# Side-chain substitutions in a minibinder against UPF0147 protein AUJ17_00585

The starting design was a 75-residue minibinder with two helices. How it sat on its target, the archaeal UPF0147 protein AUJ17_00585, was uncertain, because modelling could not place it reliably.

Target sequence: MADRIKNVIELMSTLEEDTSIPKNIRKAINEAKARMTEEGDIKVRTSNAVYLLDSVSEDINMPTHARTQIWTILSELETIREE

Starting binder sequence: DEELDELEKSLRGIERTSAKEAEEALANLQRVRAEGSPREVIDSAEREFRFWESTFLTAYATYRAARRERARRAQ

Predicted complex (target, then binder):
């Protein structure tokens, strides 16, 4: 679990710094990362991160490569929430 | 609920596989575009990416529906 959380945070950090991604989407990724690095119930934090990423996952301005990375992140977050 | 457990496990597997395949297919699509490949090659690579994209989105939506059904049955 800890390794999976670390990996997800690294993926989010990579996208956060990708300037090809619009600022509003990068901000949402940063907020989702903050939820995963906060203290508290991991399931609550993960659910909040999923909510934030779902809100931008359909954004027409999201580059295709970022979209596939968001899908990977969402799948990993679902695994964390299940554990 | 054994039925929902098996469905969710299967869908999670499809999600992971299709996300990986979509990422690889996208990398291939970008490469063939950059190389100036024939249109037919680019079209084929795009169809493969769209196949895995559709597969992921369907599995993800279906998994979320299964999770909602599990919550409903627990009430």

All structures here were computed, and every effect on binding is a judgement drawn from a predicted interface rather than a measurement. Each step made one or more substitutions in the incumbent, the best design up to that point, and was compared with it.

## Step 1: L26->I

Here is what L26->I did to this binder: it left predicted affinity about the same. Isoleucine, on helix 1, rested against target T64 and H65, whereas the leucine version had no reliable placement. Both side chains are hydrophobic and equal in size, which may explain the tie. The starting design remained the incumbent.

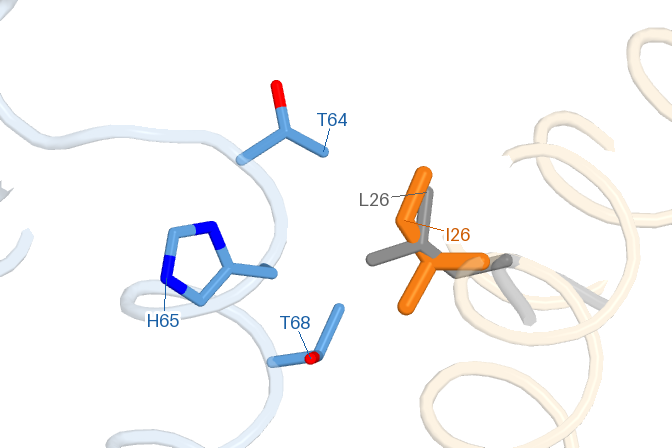
L26->I beside target T64, H65 and T68, with the old side chain in gray, the new one in orange and target residues in blue. In every panel, a dashed line is a polar contact in that particular model; the text follows the consensus of the predictions, so the two can differ.

## Step 2: E53->F

Within the binder, E53->F decreased predicted affinity for the target. It exchanged an acid on helix 2 for a bulky aromatic ring. Neither version could be placed with confidence, so no contacts explained the loss. E53 stayed.

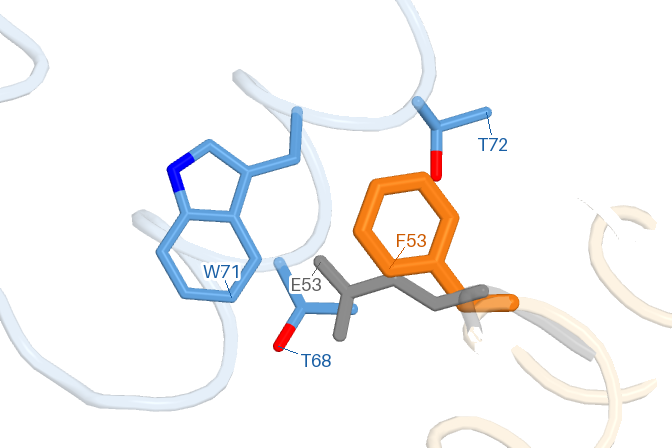
E53->F with target T68, W71 and T72, the old binder overlaid on the new pose.

## Step 3: F56->V

F56->V amounted to a downgrade in modelled binding. Valine kept this helix 2 position hydrophobic but offered much less surface than phenylalanine. Size may have mattered, although neither design had a dependable pose to show how. F56 was retained.

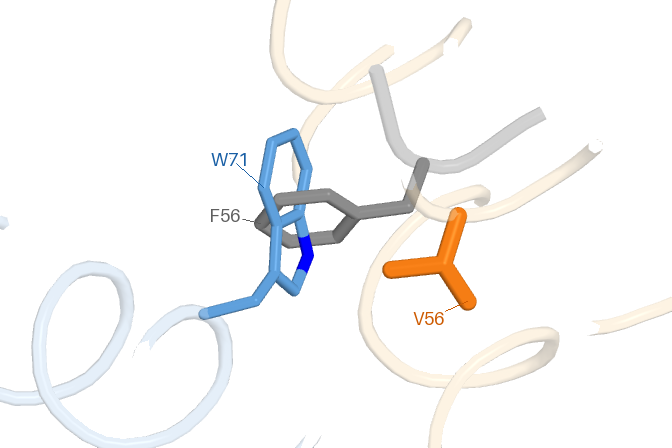
F56->V with target W71.

## Step 4: E23->T

The E23->T variant was a keeper, predicted to bind better. The binder now took a well-defined position, with T23 on helix 1 grazing target T68, Q69 and T72. Those residues are polar but uncharged, so a small neutral side chain may have been easier to accommodate than a long acid with no charged partner among them. This variant became the incumbent.

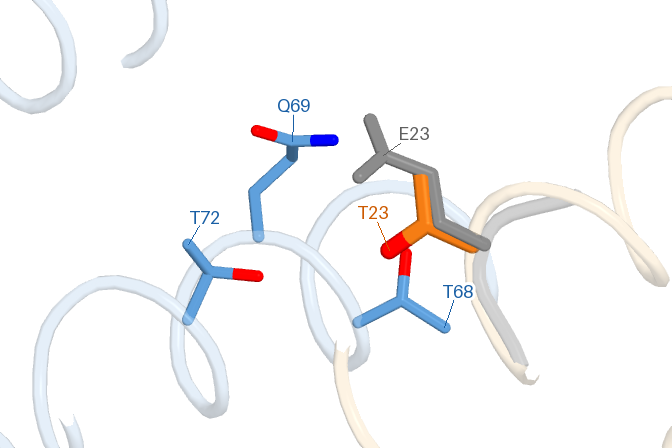
E23->T with target T68, Q69 and T72.

## Step 5: L26->F

With L26->F, predicted engagement with the target faded. In the incumbent, L26 lay against target T64 and H65; with phenylalanine, the binder's placement became uncertain. Since isoleucine had been tolerated, the site probably suited a medium aliphatic side chain better than a larger, rigid ring. L26 stayed.

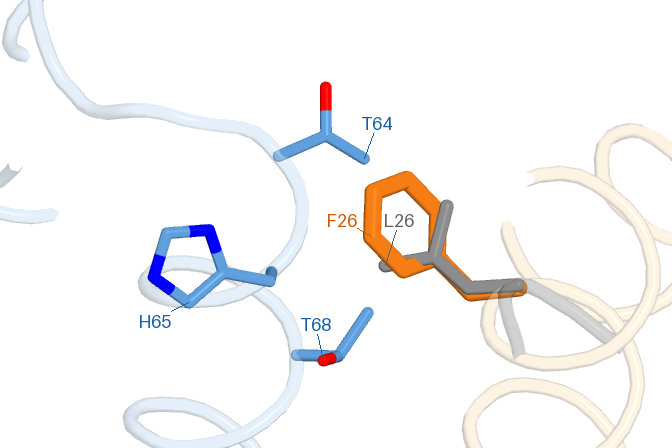
L26->F overlaid on the earlier pose, with target T64, H65 and T68.

## Step 6: R16->L/A22->F/Y60->K

Here is what R16->L/A22->F/Y60->K did: it sharply lowered predicted affinity. Binder R16 had formed a salt bridge with target E76 and a hydrogen bond to T79, despite lying near the target's positive R4. Binder A22 had nestled against target W71, while binder Y60 had hydrogen-bonded to target D54 and leaned on L74 and E78.

The variant had no reliable pose and was set aside. Leucine could not make arginine's polar contacts, and phenylalanine may have crowded the tryptophan, but no single substitution could be blamed.

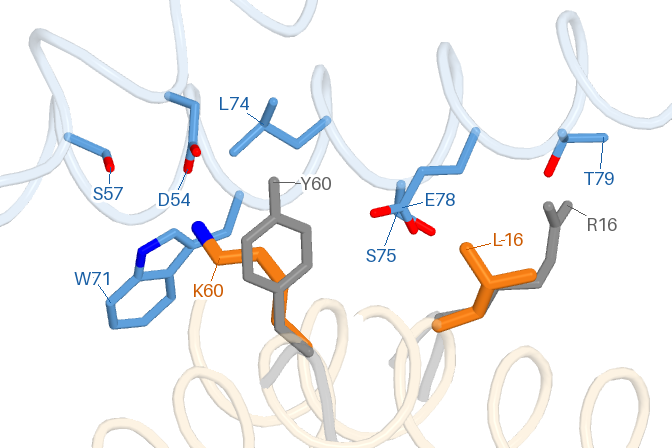
Y60->K and R16->L overlaid on the earlier pose, with target D54, S57, W71, L74, S75, E78 and T79.

## Step 7: F56->Q

The F56->Q change greatly decreased the binder's computed affinity. F56 had packed against target W71, whose broad indole ring makes a good partner for nonpolar side chains. Glutamine's flexible, polar end was probably a poor replacement for that surface, and the binder lost its defined placement. The incumbent stood.

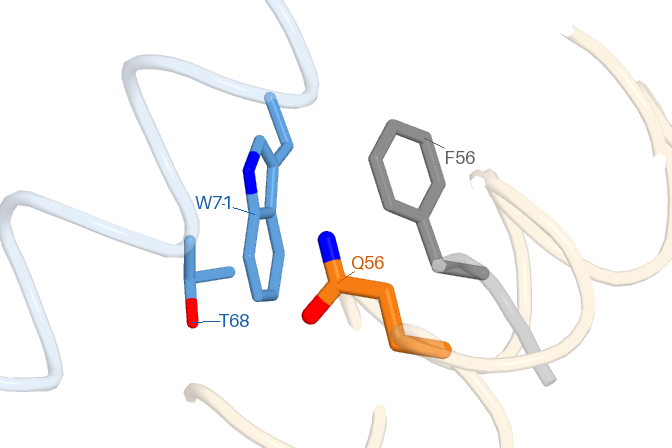
F56->Q with target T68 and W71.

## Step 8: F56->A

F56->A was a severe downgrade to predicted binding. Only a methyl group remained of the side chain that had met target W71, and no trustworthy pose emerged. Valine, glutamine and alanine had each fallen short of phenylalanine, suggesting that this position needed both bulk and hydrophobicity. F56 was kept.

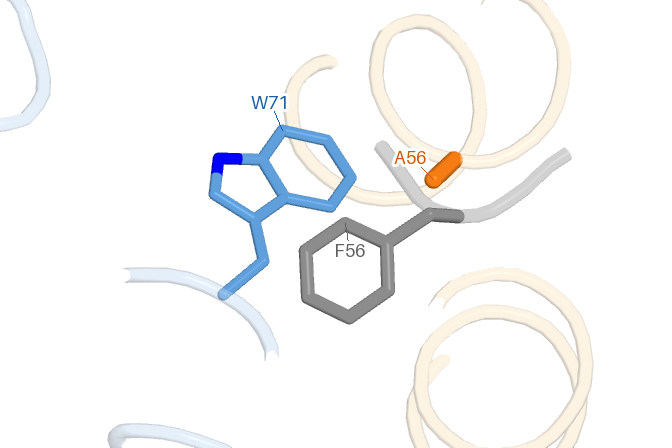
F56->A with target W71.

## Step 9: T23->V/Q30->I/Y60->R

The T23->V/Q30->I/Y60->R variant was one to keep, with better modelled binding. Binder V23 settled against target T68, which threonine had only skimmed. Binder Q30 had brushed target H65, whereas I30 made no lasting contact. Binder R60 still leaned on target L74, but replaced tyrosine's hydrogen bond to D54 and packing against E78 with salt bridges to both acids. Elsewhere, binder R12 lost a hydrogen bond to target S75.

Charge pairing and closer nonpolar packing were both plausible sources of the gain. All three substitutions passed into the new incumbent.

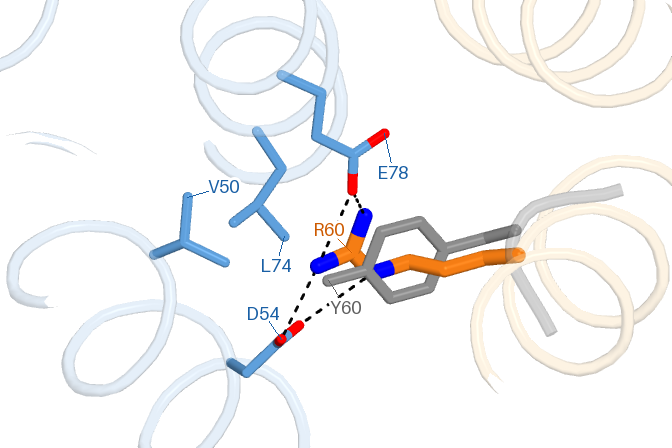
Y60->R with target V50, D54, L74 and E78.

## Step 10: R12->H

The R12->H variant's hold on the target was predicted to weaken. From helix 1, R12 had formed salt bridges with target E78 and E82, packed along E78, and hydrogen-bonded to T79 and the backbone of S75. Histidine, shorter and mostly uncharged, probably could not sustain this network. The pose became uncertain, and R12 stayed.

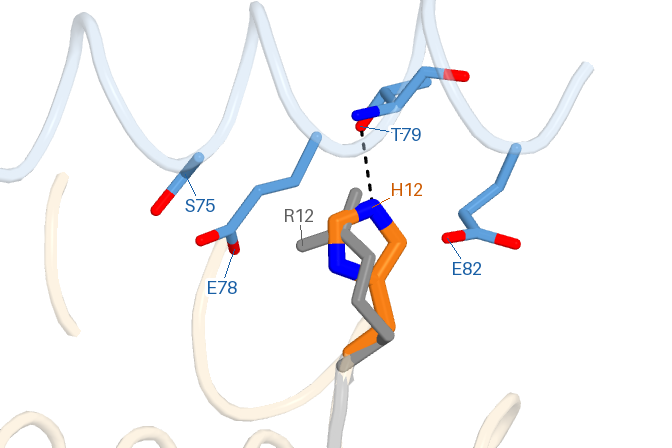
R12->H with target S75, E78, T79 and E82.

## Step 11: A22->H

What A22->H did to this binder was lower its predicted affinity steeply. Binder A22 had sat directly against target W71, and the histidine variant could not be placed reliably. The likely reason was lack of room for a ring, which would also fit the result with phenylalanine among the substitutions of step 6. Alanine was retained.

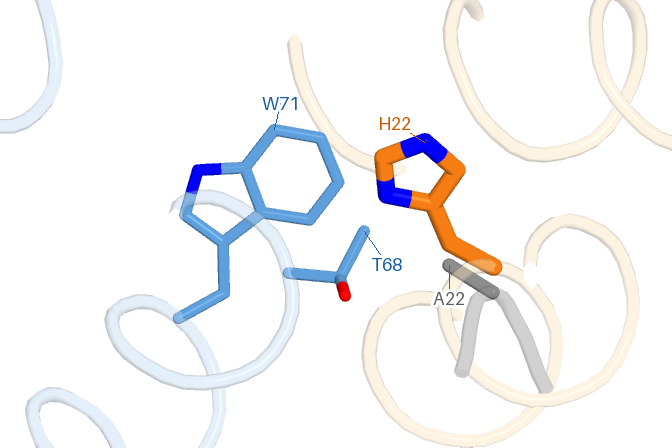
A22->H overlaid on the earlier pose, with target T68 and W71.

## Step 12: E53->M

Within the binder, E53->M caused a large decrease in expected affinity. E53 had packed against target W71, so methionine might have seemed a natural fit, yet it left the pose unresolved. That contact alone did not explain the loss. Since phenylalanine had also fared poorly, the acid group itself may have mattered, perhaps through attraction to nearby target R67. The incumbent was unchanged.

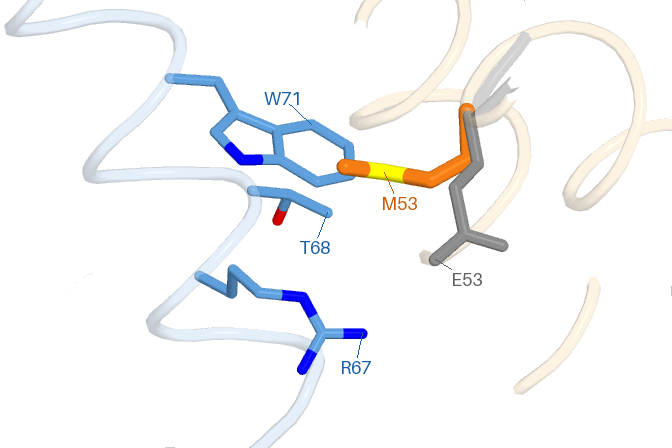
E53->M overlaid on the earlier pose, with target R67, T68 and W71.

## Step 13: R16->Q/E53->V/R64->K

Taken together, R16->Q/E53->V/R64->K was a major downgrade to computed binding. Beforehand, binder R16 had hydrogen-bonded to target T79, binder E53 had rested on target W71, and binder R64 had lightly touched target D54 and E58. The variant had no dependable placement and was dropped. Losing E53 fitted the earlier pattern, although the other substitutions could have contributed.

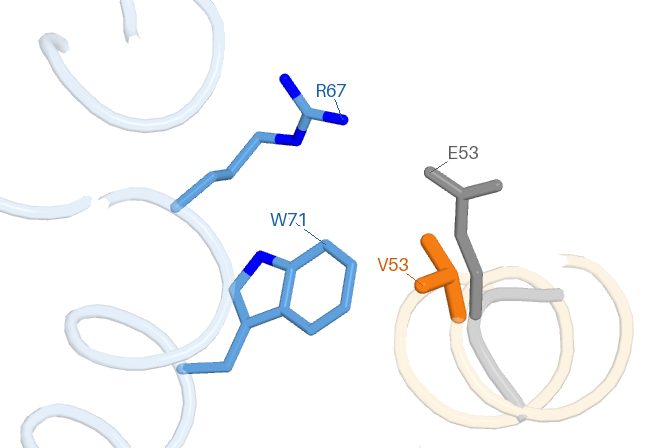
E53->V overlaid on the earlier pose, with target R67 and W71.

## Step 14: E15->M

The E15->M variant was a keeper, predicted to bind far better. On helix 1, E15 had held a negative charge close to target E78. Methionine made only glancing contact with target S75 and E78, so relief of repulsion probably mattered more than new packing.

The surroundings also shifted. Binder Y63 gained a hydrogen bond to target E78, and binder R67 gained a salt bridge with target E82 while approaching the target's like-charged R81. Binder R12 lost its salt bridge with target E82, and binder R60 lost its packing against target L74. This design became the incumbent.

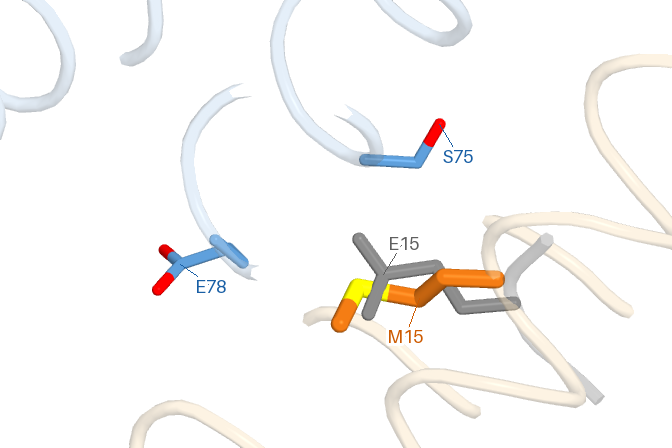
E15->M with target S75 and E78.

## Step 15: R60->V

With R60->V, modelled engagement with the target faded. Arginine had bridged target D54 and E78, whereas the short, neutral valine made no persistent contact. Binder R64 also lost its salt bridge with target E58, and closer packing of binder M15 against target S75 did not compensate. This single substitution supported the idea that the acidic patch favored a long, positive side chain. R60 stayed.

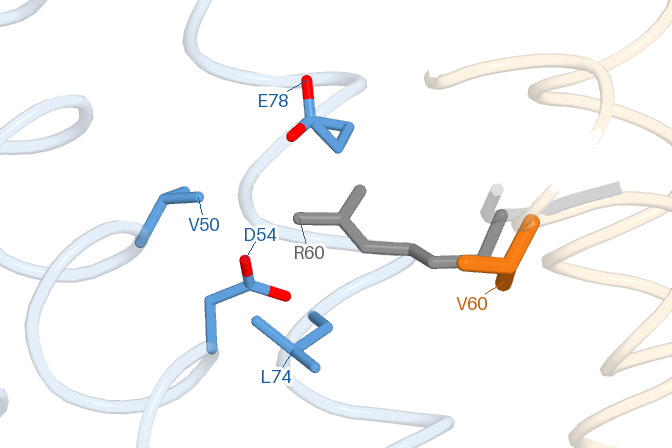
R60->V with target V50, D54, L74 and E78.

## Step 16: M15->V/V23->E/L26->A

Here is what M15->V/V23->E/L26->A did: it lowered predicted affinity. Binder V15 packed against target S75. Binder E23 traded valine's contact with target T68 for packing against Q69 and a hydrogen bond to T72. Binder A26 only just reached target T64 and T68, where leucine had sat firmly against T64 and H65.

Binder R12's packing and Y63's hydrogen bond with target E78 also disappeared, as did binder L57's packing against target W71. These losses apparently outweighed the new contacts, and the incumbent stood.

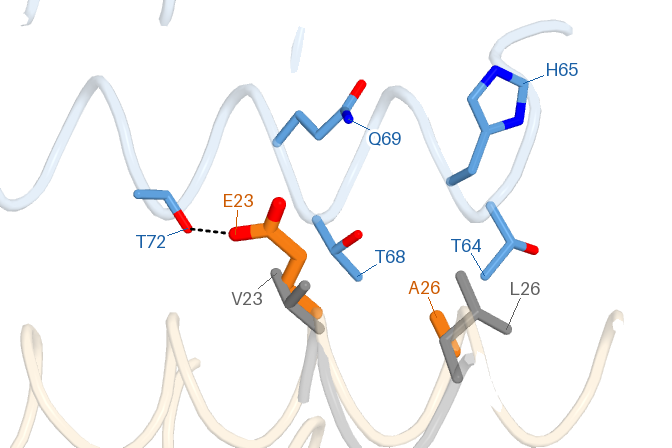
V23->E and L26->A with target T64, H65, T68, Q69 and T72.

## Step 17: A19->I/L57->Y/Y63->V

The A19->I/L57->Y/Y63->V change greatly decreased the binder's expected affinity. Binder I19 and Y57 both still met target W71, and I19 also reached target T72. Binder V63, however, lost tyrosine's hydrogen bond and packing with target E78.

Salt bridges were reshuffled: binder R12 gained target E82, binder R67 moved from target E82 to E78, and binder R60 lost E78. Binder V23 also stopped packing against target T68. Extra bulk around the tryptophan, the missing Y63, or both may have been responsible. None of the substitutions was kept.

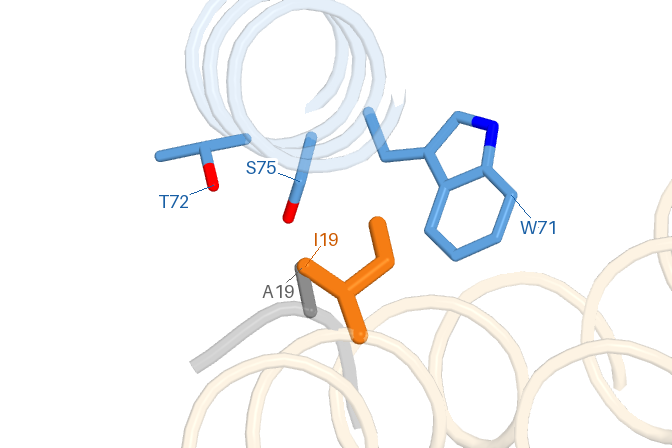
A19->I with target W71, T72 and S75.

## Step 18: R16->K/E24->D/R64->K

R16->K/E24->D/R64->K was roughly neutral for predicted binding. Binder R16 had only skimmed target S75, E76 and T79, and K16 lay near the target's positive R4. Neither acid at binder position 24 made sustained contact. Binder K64 kept the salt bridge with target D54 but lost arginine's packing there and its bridge to E58, while binder R60 regained packing against target L74. Every charge was preserved, which may explain the tie. The incumbent remained.

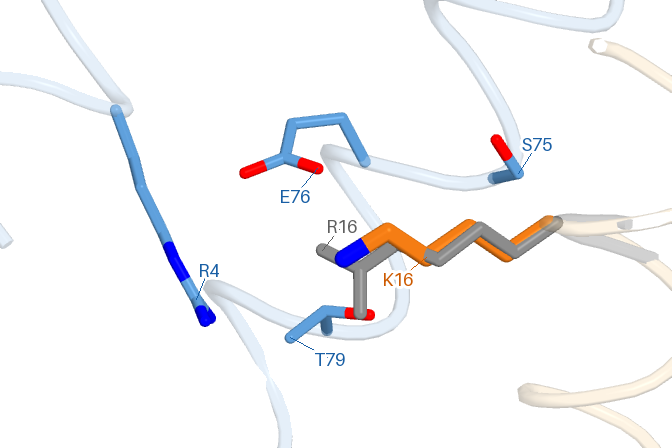
R16->K with target R4, S75, E76 and T79.

## Step 19: S10->D/M15->Q/R16->K

The S10->D/M15->Q/R16->K variant brought no clear gain or loss in computed binding. Binder position 10 had no stable target contact before or after. Binder Q15 brushed target S75, much as methionine had brushed S75 and E78. Binder K16 paired with target E76 while lying near target R4, and binder R60 again packed against target L74. Glutamine's acceptance in this combination suggested that position 15 mainly needed to avoid a negative charge. The incumbent was retained.

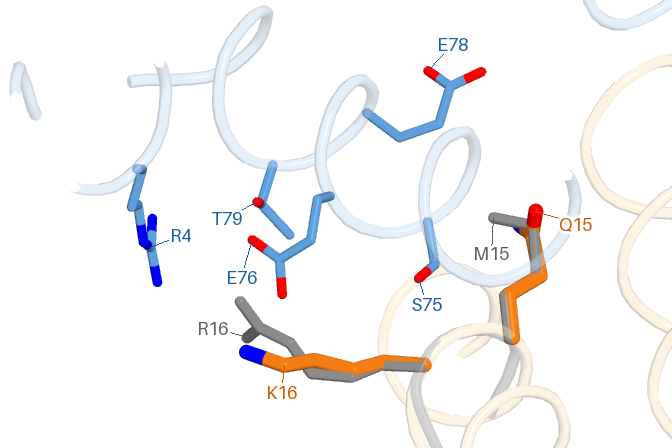
R16->K and M15->Q with target R4, S75, E76, E78 and T79.

## The best design: E15->M/E23->V/Q30->I/Y60->R

The incumbent from step 14 was the best design overall. It had a confidently modelled interface and was predicted to bind far better than the start.

Final binder sequence: DEELDELEKSLRGIMRTSAKEAVEALANLIRVRAEGSPREVIDSAEREFRFWESTFLTARATYRAARRERARRAQ

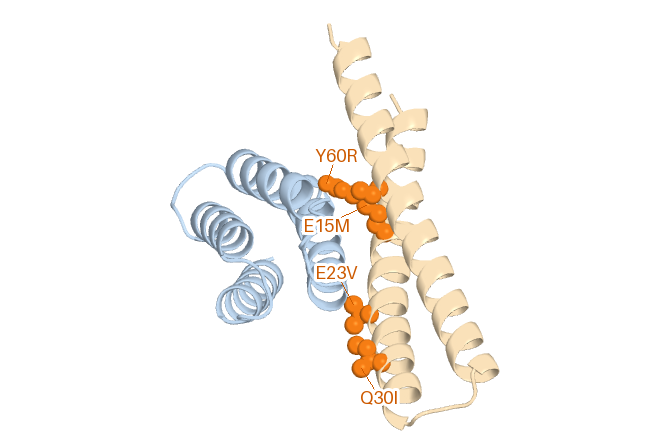
The whole final complex, with the target in pale blue, the binder in pale orange and side chains that differ from the start as orange spheres.

## What this target wants from a binder

The predictions favored a close fit around target W71, supplied by binder A19, A22, E53, F56 and L57. Position 22 did best small, and position 56 large and aromatic. Position 53 favored glutamate, which in the final complex also formed a salt bridge with target R67. Support for A19 and L57 was less direct, since they changed only in combination.

Beside this core, the predictions favored nonpolar packing against target T64, H65 and T68, with valine at binder position 23 and leucine or isoleucine at 26. Binder F49 also packed there but was never varied.

The target's acids, D54, E58, E78 and E82, were met by binder R12, R60, R64 and R67 and by a hydrogen bond from binder Y63. The case for a long, positive side chain was clearest at positions 12 and 60, while position 15 favored an uncharged one.

The choices to avoid, by these predictions, were an acid at binder position 15 facing target E78, rings at 22 or 26, a smaller side chain at 56, and hydrophobic replacements for E53 or R60.